The target was the Halobacterial output domain-containing protein from Natronoarchaeum, possibly a single domain of it.

Target sequence: MSSTALSDESARTVAEKVVDAISDAEGEAATELTPPLYDAIDPEALDAVTESMNSEGTIAFEYCGHEVRVDGDGEISIDG

Starting antibody Fv, with heavy (HC) and light (LC) chains each numbered sequentially: VH: QVQLVQSGAEVKKPGSSVKVSCKASGYTFTSSYINWVRQAPGQGLEWMGRVNPYNGKTDYAEKFKKRVTITADKSTSTAYMELSSLRSEDTAVYYCARNPVLGGYFDYWGQGTLVTVSS VL: EIVLTQSPDFQSVTPKEKVTITCSANSAISYLYWYQQKPDQSPKLWVHGVSNLASGVPSRFSGSGSGTDFTLTINSLEAEDAATYYCHHPLYSSSTFGGGTKVEIK

Structure prediction before any mutation:
């Protein structure tokens, strides 16, 4: 089965998207990020809160030297 | 199905070393961490250290860092824990356990390897 | 360094009664995990993220807490729940377990 953006992107949790975004920004594999996401924030709580937010709500936190923002639609922005 | 299968029980003399293996299957070996945890008879769980199989980087508990070496072999999907200068108080069951990148929980454990240190 | 203290070390409980196990941290932590271990078996992930039951864990179990104080509760003890329970706080560089709480059927 070939990997496509539709199959992978639609299945990812917000915590996965955050790790993937930081991994891309740092040019590092997910396991190479130091510290791992769970040292910085509770990934399960992040997923739960973003699921309960309306689309206009946002959460912001710092991770791996980046400002991370997540909106209620699950969209991730880094440093912006 | 994720599995961690460890090498068999060992009997060792004080002053020697033991190397326990942990073969992983059912997932991408380099996408998660491997931890080592020991349990002396009738005692609790004691974390020894962790290896990142992607790059071989390790972190060791302070108590063990002078005697433990943890490694990972990507080609065989196998992690190893070697404990040197064994003493009788090192008699314990040694477990390997996986934690994913997205959670520090140890979701899969090996069956344990009993290491007995006696003269 | 985070130190986890479990209480009690041991409890013998009548079937169908409530079991309460506590885990106290020496400084505030955002979450912790619980493991169940039966004699001669590997530990099993039981609760993660404070209150999320792992797959296959009966709904009579619940986790709660925040700050420094966390609790695992069995609201109606069953025979198969006799085991030792460990709390766990995972720091990347220094992972920590509580001392364990052994639960027996009276």
């Amino acid at each position: 089965m070939s990997s496509t953006a539709l199959s992978d992107e639609s299945a990812r949790t917000v915590a996965e998207k955050v790790v993937d975004a930081i991994s891309d920004a740092e040019g590092e594999a997910a396991t190479e990020l130091t510290p791992p996401l769970y040292d910085a924030i509770d990934p399960e709580a992040l997923d739960a809160v973003t699921e309960s937010m309306n689309s206009e709500g946002t959460i912001a936190f710092e991770y791996c030297g980046h400002e991370v923002r997540v909106d209620g639609d699950g969209e991730i922005s880094i440093d912006g | 199905q994720v599995q961690l299968v460890q090498s068999g029980a060992e009997v060792k003399k004080p002053g020697s070393s033991v190397k326990v293996s942990c073969k992983a299957s059912g997932y991408t070996f380099t996408s998660s961490y491997i931890n080592w945890v020991r349990q002396a008879p009738g005692q609790g769980l004691e974390w020894m250290g962790r290896v990142n199989p992607y790059n071989g980087k390790t972190d060791y508990a302070e108590k063990f860092k002078k005697r433990v070496t943890i490694t990972a072999d990507k080609s065989t999907s196998t992690a190893y824990m070697e404990l040197s200068s064994l003493r009788s108080e090192d008699t314990a069951v040694y477990y390997c356990a996986r934690n994913p990148v997205l959670g520090g929980y140890f979701d899969y454990w090996g069956q344990g390897t009993l290491v007995t240190v006696s003269s | 360094e985070i130190v986890l203290t479990q209480s009690p070390d041991f409890q013998s409980v009548t079937p169908k009664e409530k079991v309460t196990i506590t885990c106290s941290a020496n400084s505030a932590i955002s979450y912790l995990y619980w493991y169940q271990q039966k004699p001669d078996q590997s530990p099993k992930l039981w609760v993660h993220g404070v209150s999320n039951l792992a797959s296959g864990v009966p709904s009579r179990f619940s986790g709660s807490g925040s700050g420094t104080d966390f609790t695992l509760t069995i609201n109606s003890l069953e025979a198969e729940d006799a085991a030792t329970y460990y709390c766990h706080h995972p720091l990347y560089s220094s992972s920590t377990f509580g001392g364990g709480t052994k639960v027996e059927i009276k």

All structures and binding effects described here were predicted by computation, and none was measured in a laboratory.

The first mutant combined HC S31Q with LC Y31M and Y92R, and was predicted to be severely damaging. In the starting design, LC Tyr31 in CDR-L1 hydrogen-bonded to the backbone of target Tyr38 and lay against that residue and Asp42. LC Tyr92 rested on target Pro36, while HC Ser31 only grazed target Thr31. Methionine could not have supplied the tyrosine's hydrogen bond, but the mutant gave no reliable pose in which to check this.

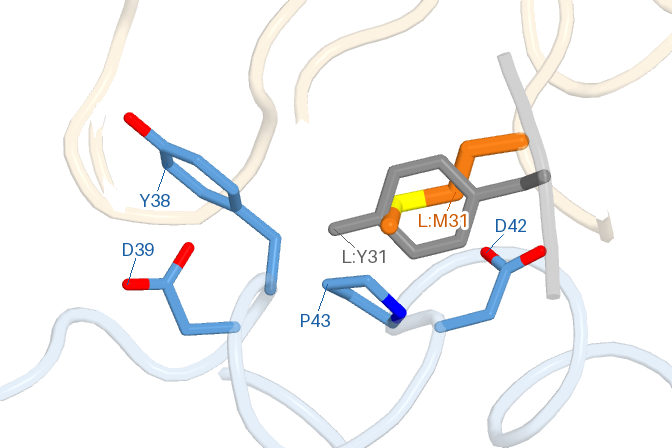
LC Y31M beside target Tyr38, Asp39, Asp42 and Pro43, with the old side chain gray, the new one orange and the target's residues blue. Each close-up shows one of several predicted models, with close polar atoms joined by dashes; the text goes by what most predictions agree on, which may be fewer bonds.

HC L102I and G103M, neighbors in CDR-H3, were computed to be favorable, and this mutant became the incumbent. HC Ile102 stayed on the target helix at Glu16 and Val19, though without the leucine's contact with Ala15. HC Gly103 had merely brushed target Tyr38, whereas methionine reached across to Pro43 and Glu44. That added nonpolar contact plausibly outweighed the loss of packing between LC Tyr31 and target Tyr38, although the two changes were not separated.

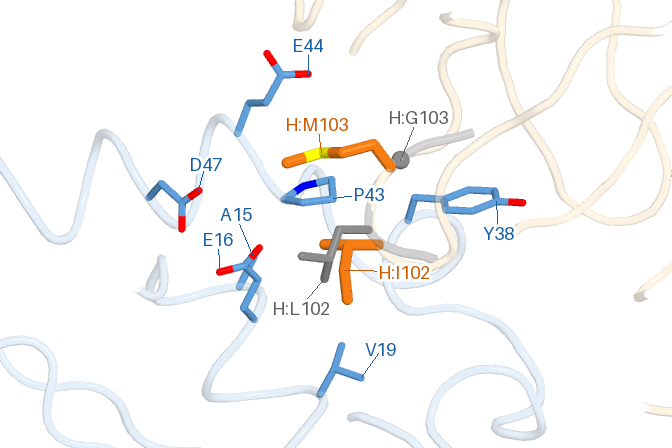
HC L102I and G103M with target Ala15, Glu16, Val19, Tyr38, Pro43 and Glu44.

With HC Y54L and N99P, the antibody was expected to be a far weaker binder than the incumbent. HC Tyr54 in CDR-H2 had covered target Ala29 and Glu32, and HC Asn99 had hydrogen-bonded to target Tyr38. No dependable complex emerged. Proline lacks a polar side chain and constrains the backbone, so it may have both removed that bond and reshaped CDR-H3.

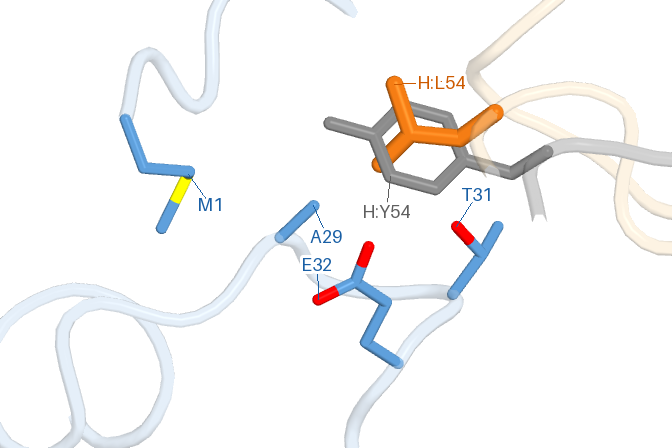
HC Y54L near target Ala29, Thr31 and Glu32.

HC N99Q with LC P90S and Y92F was computed to be unfavorable. HC Gln99 preserved the bond to target Tyr38, and LC Ser90 settled against the same residue, which the proline had hardly met. LC Phe92 kept the backbone bond to target Asp39 and spread from Pro36 onto Thr34 and Pro35. With further gains elsewhere, the contacts did not explain the decline.

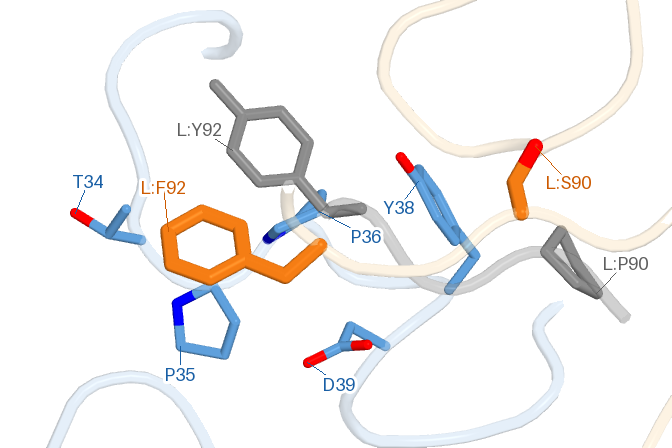
LC Y92F and P90S with target Thr34, Pro35, Pro36, Tyr38 and Asp39.

Next, HC Y54S and I102N were predicted to be damaging. HC Ser54 exchanged the ring's packing on target Ala29 and Glu32 for a hydrogen bond to Thr31. HC Asn102 still met target Glu16 and Val19, but an amide is a poor partner for valine. Both changes gave up nonpolar surface, a likely source of the loss.

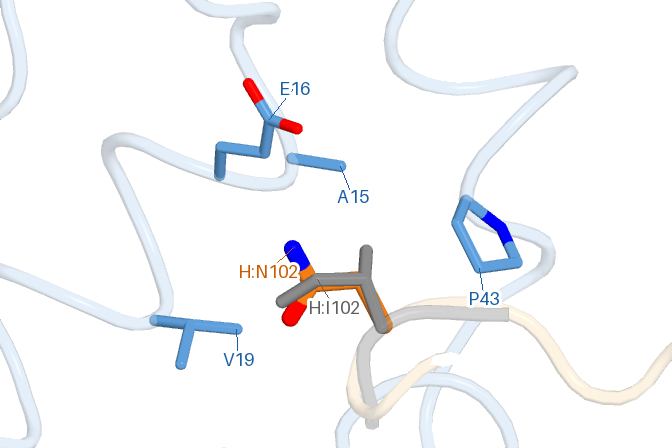
HC I102N beside target Ala15, Glu16 and Val19.

The mutant carrying HC V101I, HC M103G and LC Y92K was expected to be a much weaker binder. It could not be placed with confidence. Returning to glycine removed the side chain that had lain on target Pro43 and Glu44, while isoleucine added bulk where HC Val101 met target Thr31, and lysine replaced the ring on target Pro36. Any of these could have contributed.

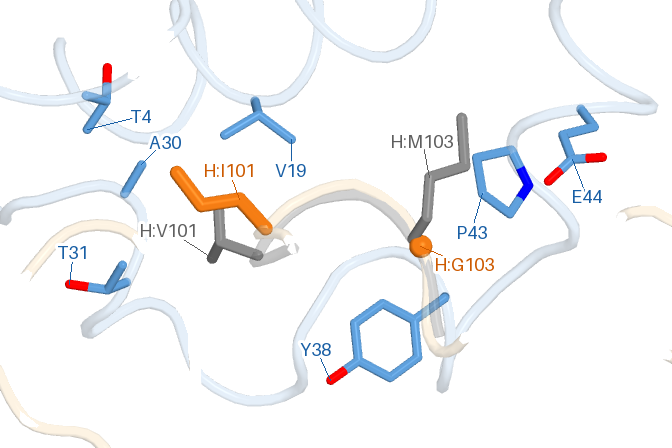
HC V101I and M103G among target Ala30, Thr31, Tyr38, Pro43 and Glu44.

HC I102L together with LC Y31H and L91Y was computed to be strongly unfavorable. The restored HC leucine held the same target residues as isoleucine, Glu16 and Val19, and LC position 91 remained at the fringe of target Asp39. The clearest difference was that LC His31 stayed against target Asp42 but lost the bond to the Tyr38 backbone, perhaps because it was too short.

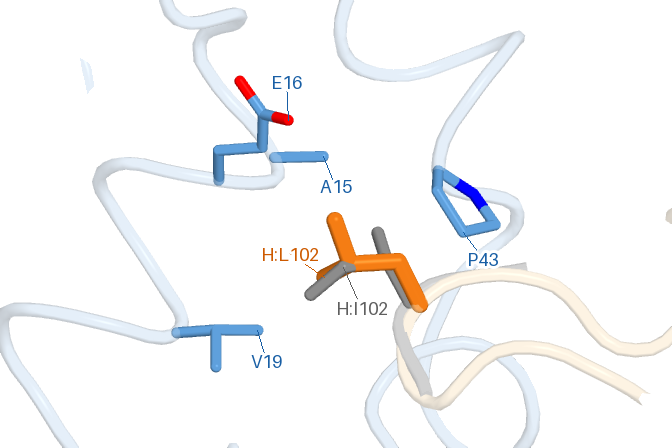
HC I102L next to target Ala15, Glu16 and Val19.

Changing three HC positions, Y33L, G104N and Y105S, was predicted to be highly damaging. HC Tyr33 in CDR-H1 had hydrogen-bonded to the backbone of target Thr31, which a leucine side chain cannot do. HC Gly104 and Tyr105 had only skimmed target Tyr38 and Glu44, respectively, but may have supported the shape of CDR-H3. Without a credible pose, the cause stayed open.

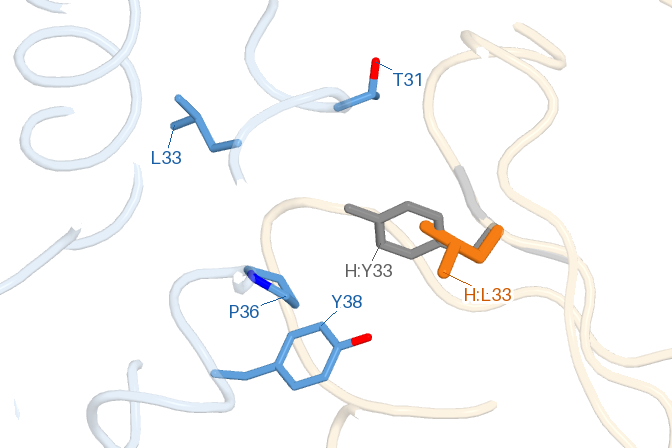
HC Y33L, overlaid on the incumbent's pose, with target Thr31, Leu33, Pro36 and Tyr38.

A far weaker binder was expected from HC Y33I and N55L with LC Y31D. The three original side chains had hydrogen-bonded to target Thr31, Glu32 and Tyr38, respectively. The mutant found no well-defined placement, possibly because two polar groups were removed and a carboxylate was introduced near target Asp42.

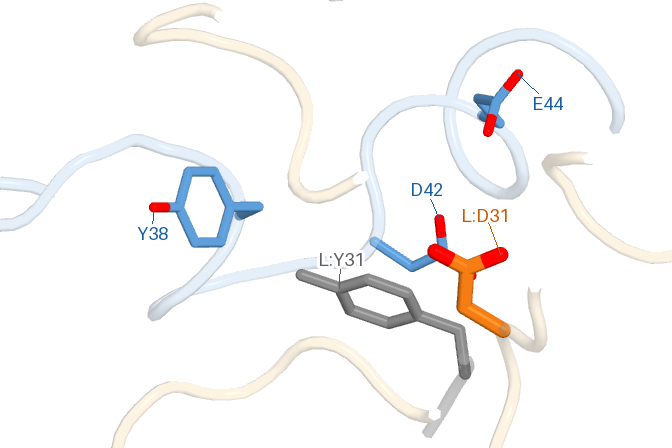
LC Y31D near target Tyr38, Asp42 and Glu44.

HC Y33M with LC H48R was predicted to be tolerated, with no real gain, so the incumbent stayed. HC Met33 lost the bond to target Thr31 and scarcely reached it, suggesting that this bond was dispensable. At the framework position, LC Arg48 replaced histidine's hydrogen bond to target Glu44 with a salt bridge, but LC Gly49 and Asn52 lost their bonds to that glutamate. The gains and losses may have cancelled.

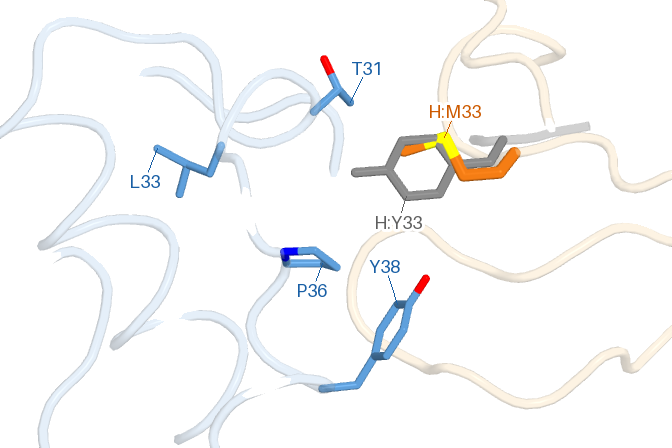
HC Y33M with target Thr31, Leu33, Pro36 and Tyr38.

Pairing HC M103E with LC P90L was computed to be very unfavorable. No trustworthy pose was obtained. Glutamate would have put a negative charge where methionine had lain against target Pro43 and Glu44, making repulsion a reasonable suspect. LC Pro90 had made little contact, though replacing it could have altered CDR-L3.

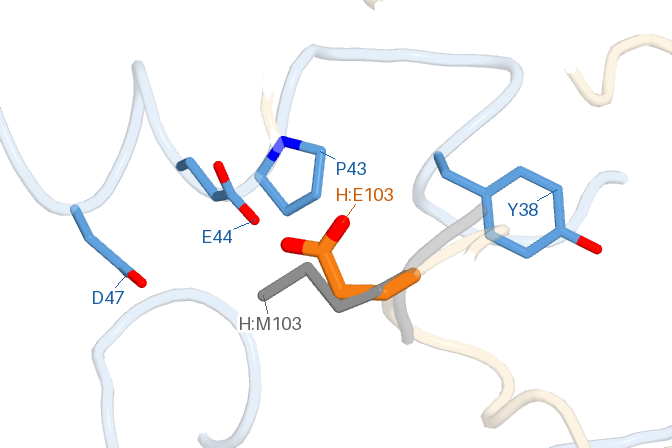
HC M103E beside target Pro43, Glu44 and Asp47.

HC S31V and Y54H, combined with LC Y31D, were predicted to be severely damaging. HC Val31 remained peripheral, and HC His54 kept the packing on target Ala29 and Glu32 while adding a hydrogen bond to the latter. LC Asp31, however, lost the bond to target Tyr38 and sat close to the like charges of Asp42 and Glu44, the most probable explanation.

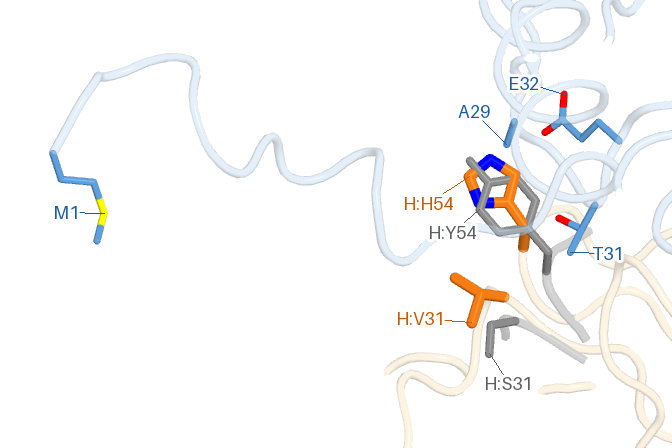
HC Y54H and S31V with target Ala29, Thr31 and Glu32.

LC Y31Q with Y92E was expected to give a weaker binder. LC Gln31 retained both the bond to target Tyr38 and the contact with Asp42. LC Glu92 kept its hold on target Pro36 and its backbone bond to Asp39, but brought a negative charge near that aspartate. New HC contacts with target Thr31 and Tyr38 apparently did not compensate.

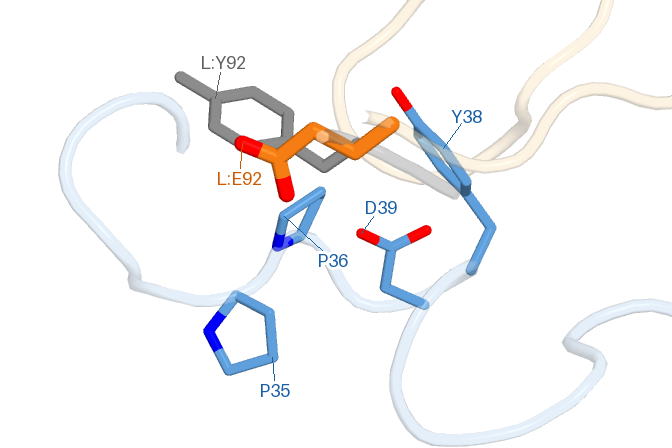
LC Y92E near target Pro35, Pro36, Tyr38 and Asp39.

HC N52T with LC S30L and Y92L was predicted to be advantageous, and all three changes passed into the new incumbent. HC Thr52 packed against target Thr31 instead of bonding to its backbone, and HC Tyr33 made the same switch. LC Leu30 reached target Ile41, in a loop where serine had only grazed Asp42. LC Leu92 preserved the contacts with target Pro36 and Asp39, while HC Val101 gained target Ala30 and LC Leu91 closed on target Asp39. Better nonpolar packing seemed to repay the lost hydrogen bonds, though no single change could be credited.

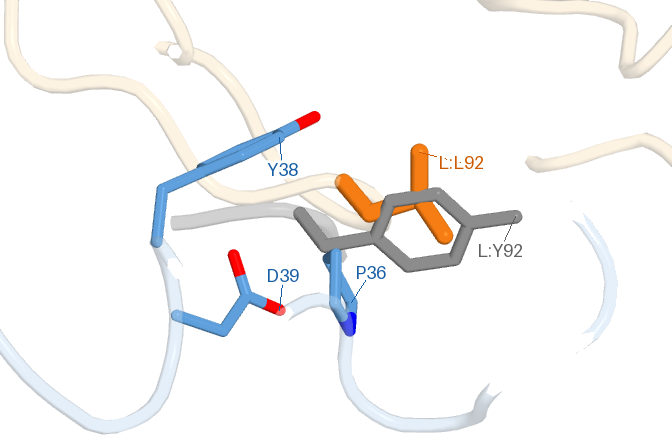
LC Y92L with target Pro36, Tyr38 and Asp39.

Against this incumbent, HC T30P with LC L30A and G49D was computed to be strongly unfavorable. HC position 30 stayed marginal, but LC Ala30 no longer reached target Ile41. In CDR-L2, LC Asp49 lost the glycine's backbone bond to target Glu44 and placed its carboxylate near both Asp42 and Glu44. Lost packing and repulsion probably acted together.

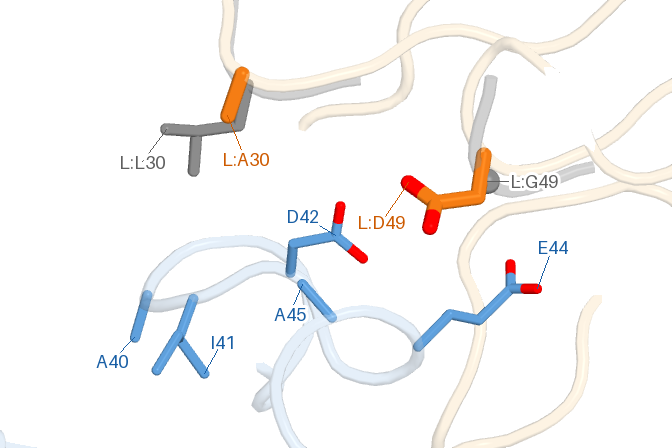
LC G49D and L30A beside target Ile41, Asp42 and Glu44.

The HC changes T30L, Y54N and N99Y were expected to yield a much weaker binder. The pose was too uncertain to interpret. HC Thr30 had contributed little contact, but the other changes removed the ring over target Ala29 and Glu32 and put a bulky one where asparagine had bonded to target Tyr38.

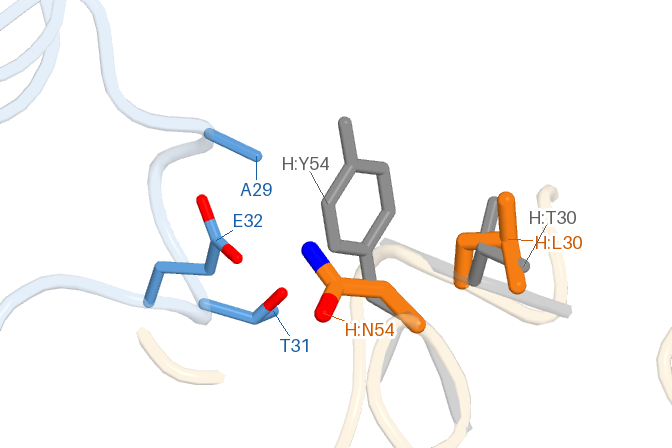
HC Y54N and T30L, overlaid on the incumbent's pose, with target Ala29, Thr31 and Glu32.

HC Y33T with LC Y31N was predicted to be very damaging. HC Thr33 made no lasting contact where tyrosine had leaned on target Thr31. LC Asn31 lost the bond to target Tyr38 and the packing on Asp42, only brushing that stretch. Both replacements appeared too short, and asparagine lacked the reach that glutamine had shown at the same LC position.

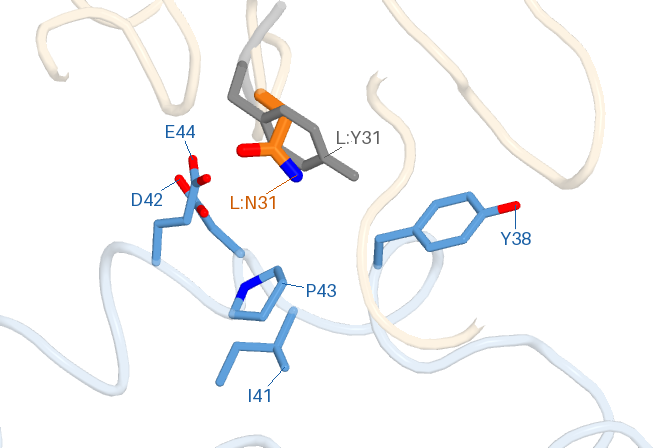
LC Y31N among target Tyr38, Ile41, Asp42, Pro43 and Glu44.

HC N55W with LC N52G was computed to be markedly unfavorable. HC Trp55 turned a glancing contact with target Glu32 into packing and a backbone bond, and also bonded to Glu28. HC Thr52 shifted from target Thr31 to Glu32, and HC Tyr33 regained its bond to target Thr31. LC Gly52, however, lost the hydrogen bond to target Glu44. That loss may have mattered, but the same bond had vanished in the tolerated mutant with LC Arg48, so the contacts did not fully explain the drop.

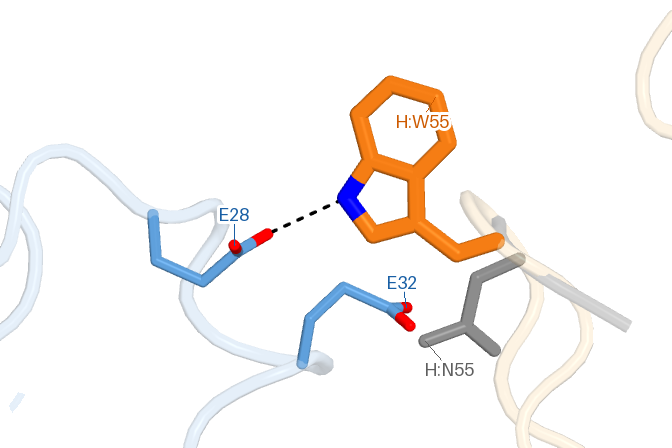
HC N55W beside target Glu28 and Glu32.

The best design overall carried HC N52T, L102I and G103M with LC S30L and Y92L. It had a confidently modelled interface and was expected to be a far stronger binder than the starting antibody.

Its sequence was: VH: QVQLVQSGAEVKKPGSSVKVSCKASGYTFTSSYINWVRQAPGQGLEWMGRVTPYNGKTDYAEKFKKRVTITADKSTSTAYMELSSLRSEDTAVYYCARNPVIMGYFDYWGQGTLVTVSS VL: EIVLTQSPDFQSVTPKEKVTITCSANSAILYLYWYQQKPDQSPKLWVHGVSNLASGVPSRFSGSGSGTDFTLTINSLEAEDAATYYCHHPLLSSSTFGGGTKVEIK

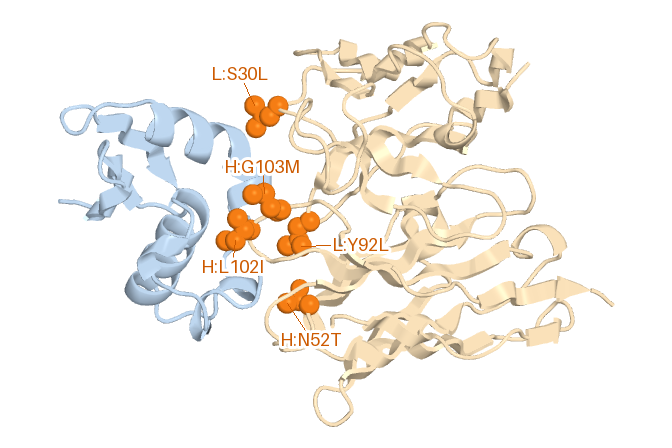
The whole final complex, with the target pale blue, the binder pale orange and the side chains that differ from the start as orange spheres.

Taken together, the predictions favored nonpolar packing around a few well-placed hydrogen bonds, although every mutant bundled changes, so individual preferences remained inferences. The favored packing put HC Ile102 on target Ala15, Glu16 and Val19, HC Met103 on target Pro43 and Glu44, and LC Leu30 and Leu92 on target Ile41 and Pro36. HC Tyr33, Thr52, Tyr54 and Val101 covered the target from Ala29 to Glu32, where fit seemed to matter more than hydrogen bonding.

The predictions also favored keeping two polar anchors. Target Tyr38 was held by HC Asn99 and by a side chain at LC position 31 long enough to bond to its backbone, preferably tyrosine. Target Glu44 was held by LC His48, Asn52 and the backbone of LC Gly49. They argued against shortening the side chains that reached the target, and against acidic residues at LC positions 31, 49 and 92 or HC position 103, which faced target Asp39, Asp42 and Glu44. Positive charge alone was not favored either, since no mutant that added it improved on the incumbent.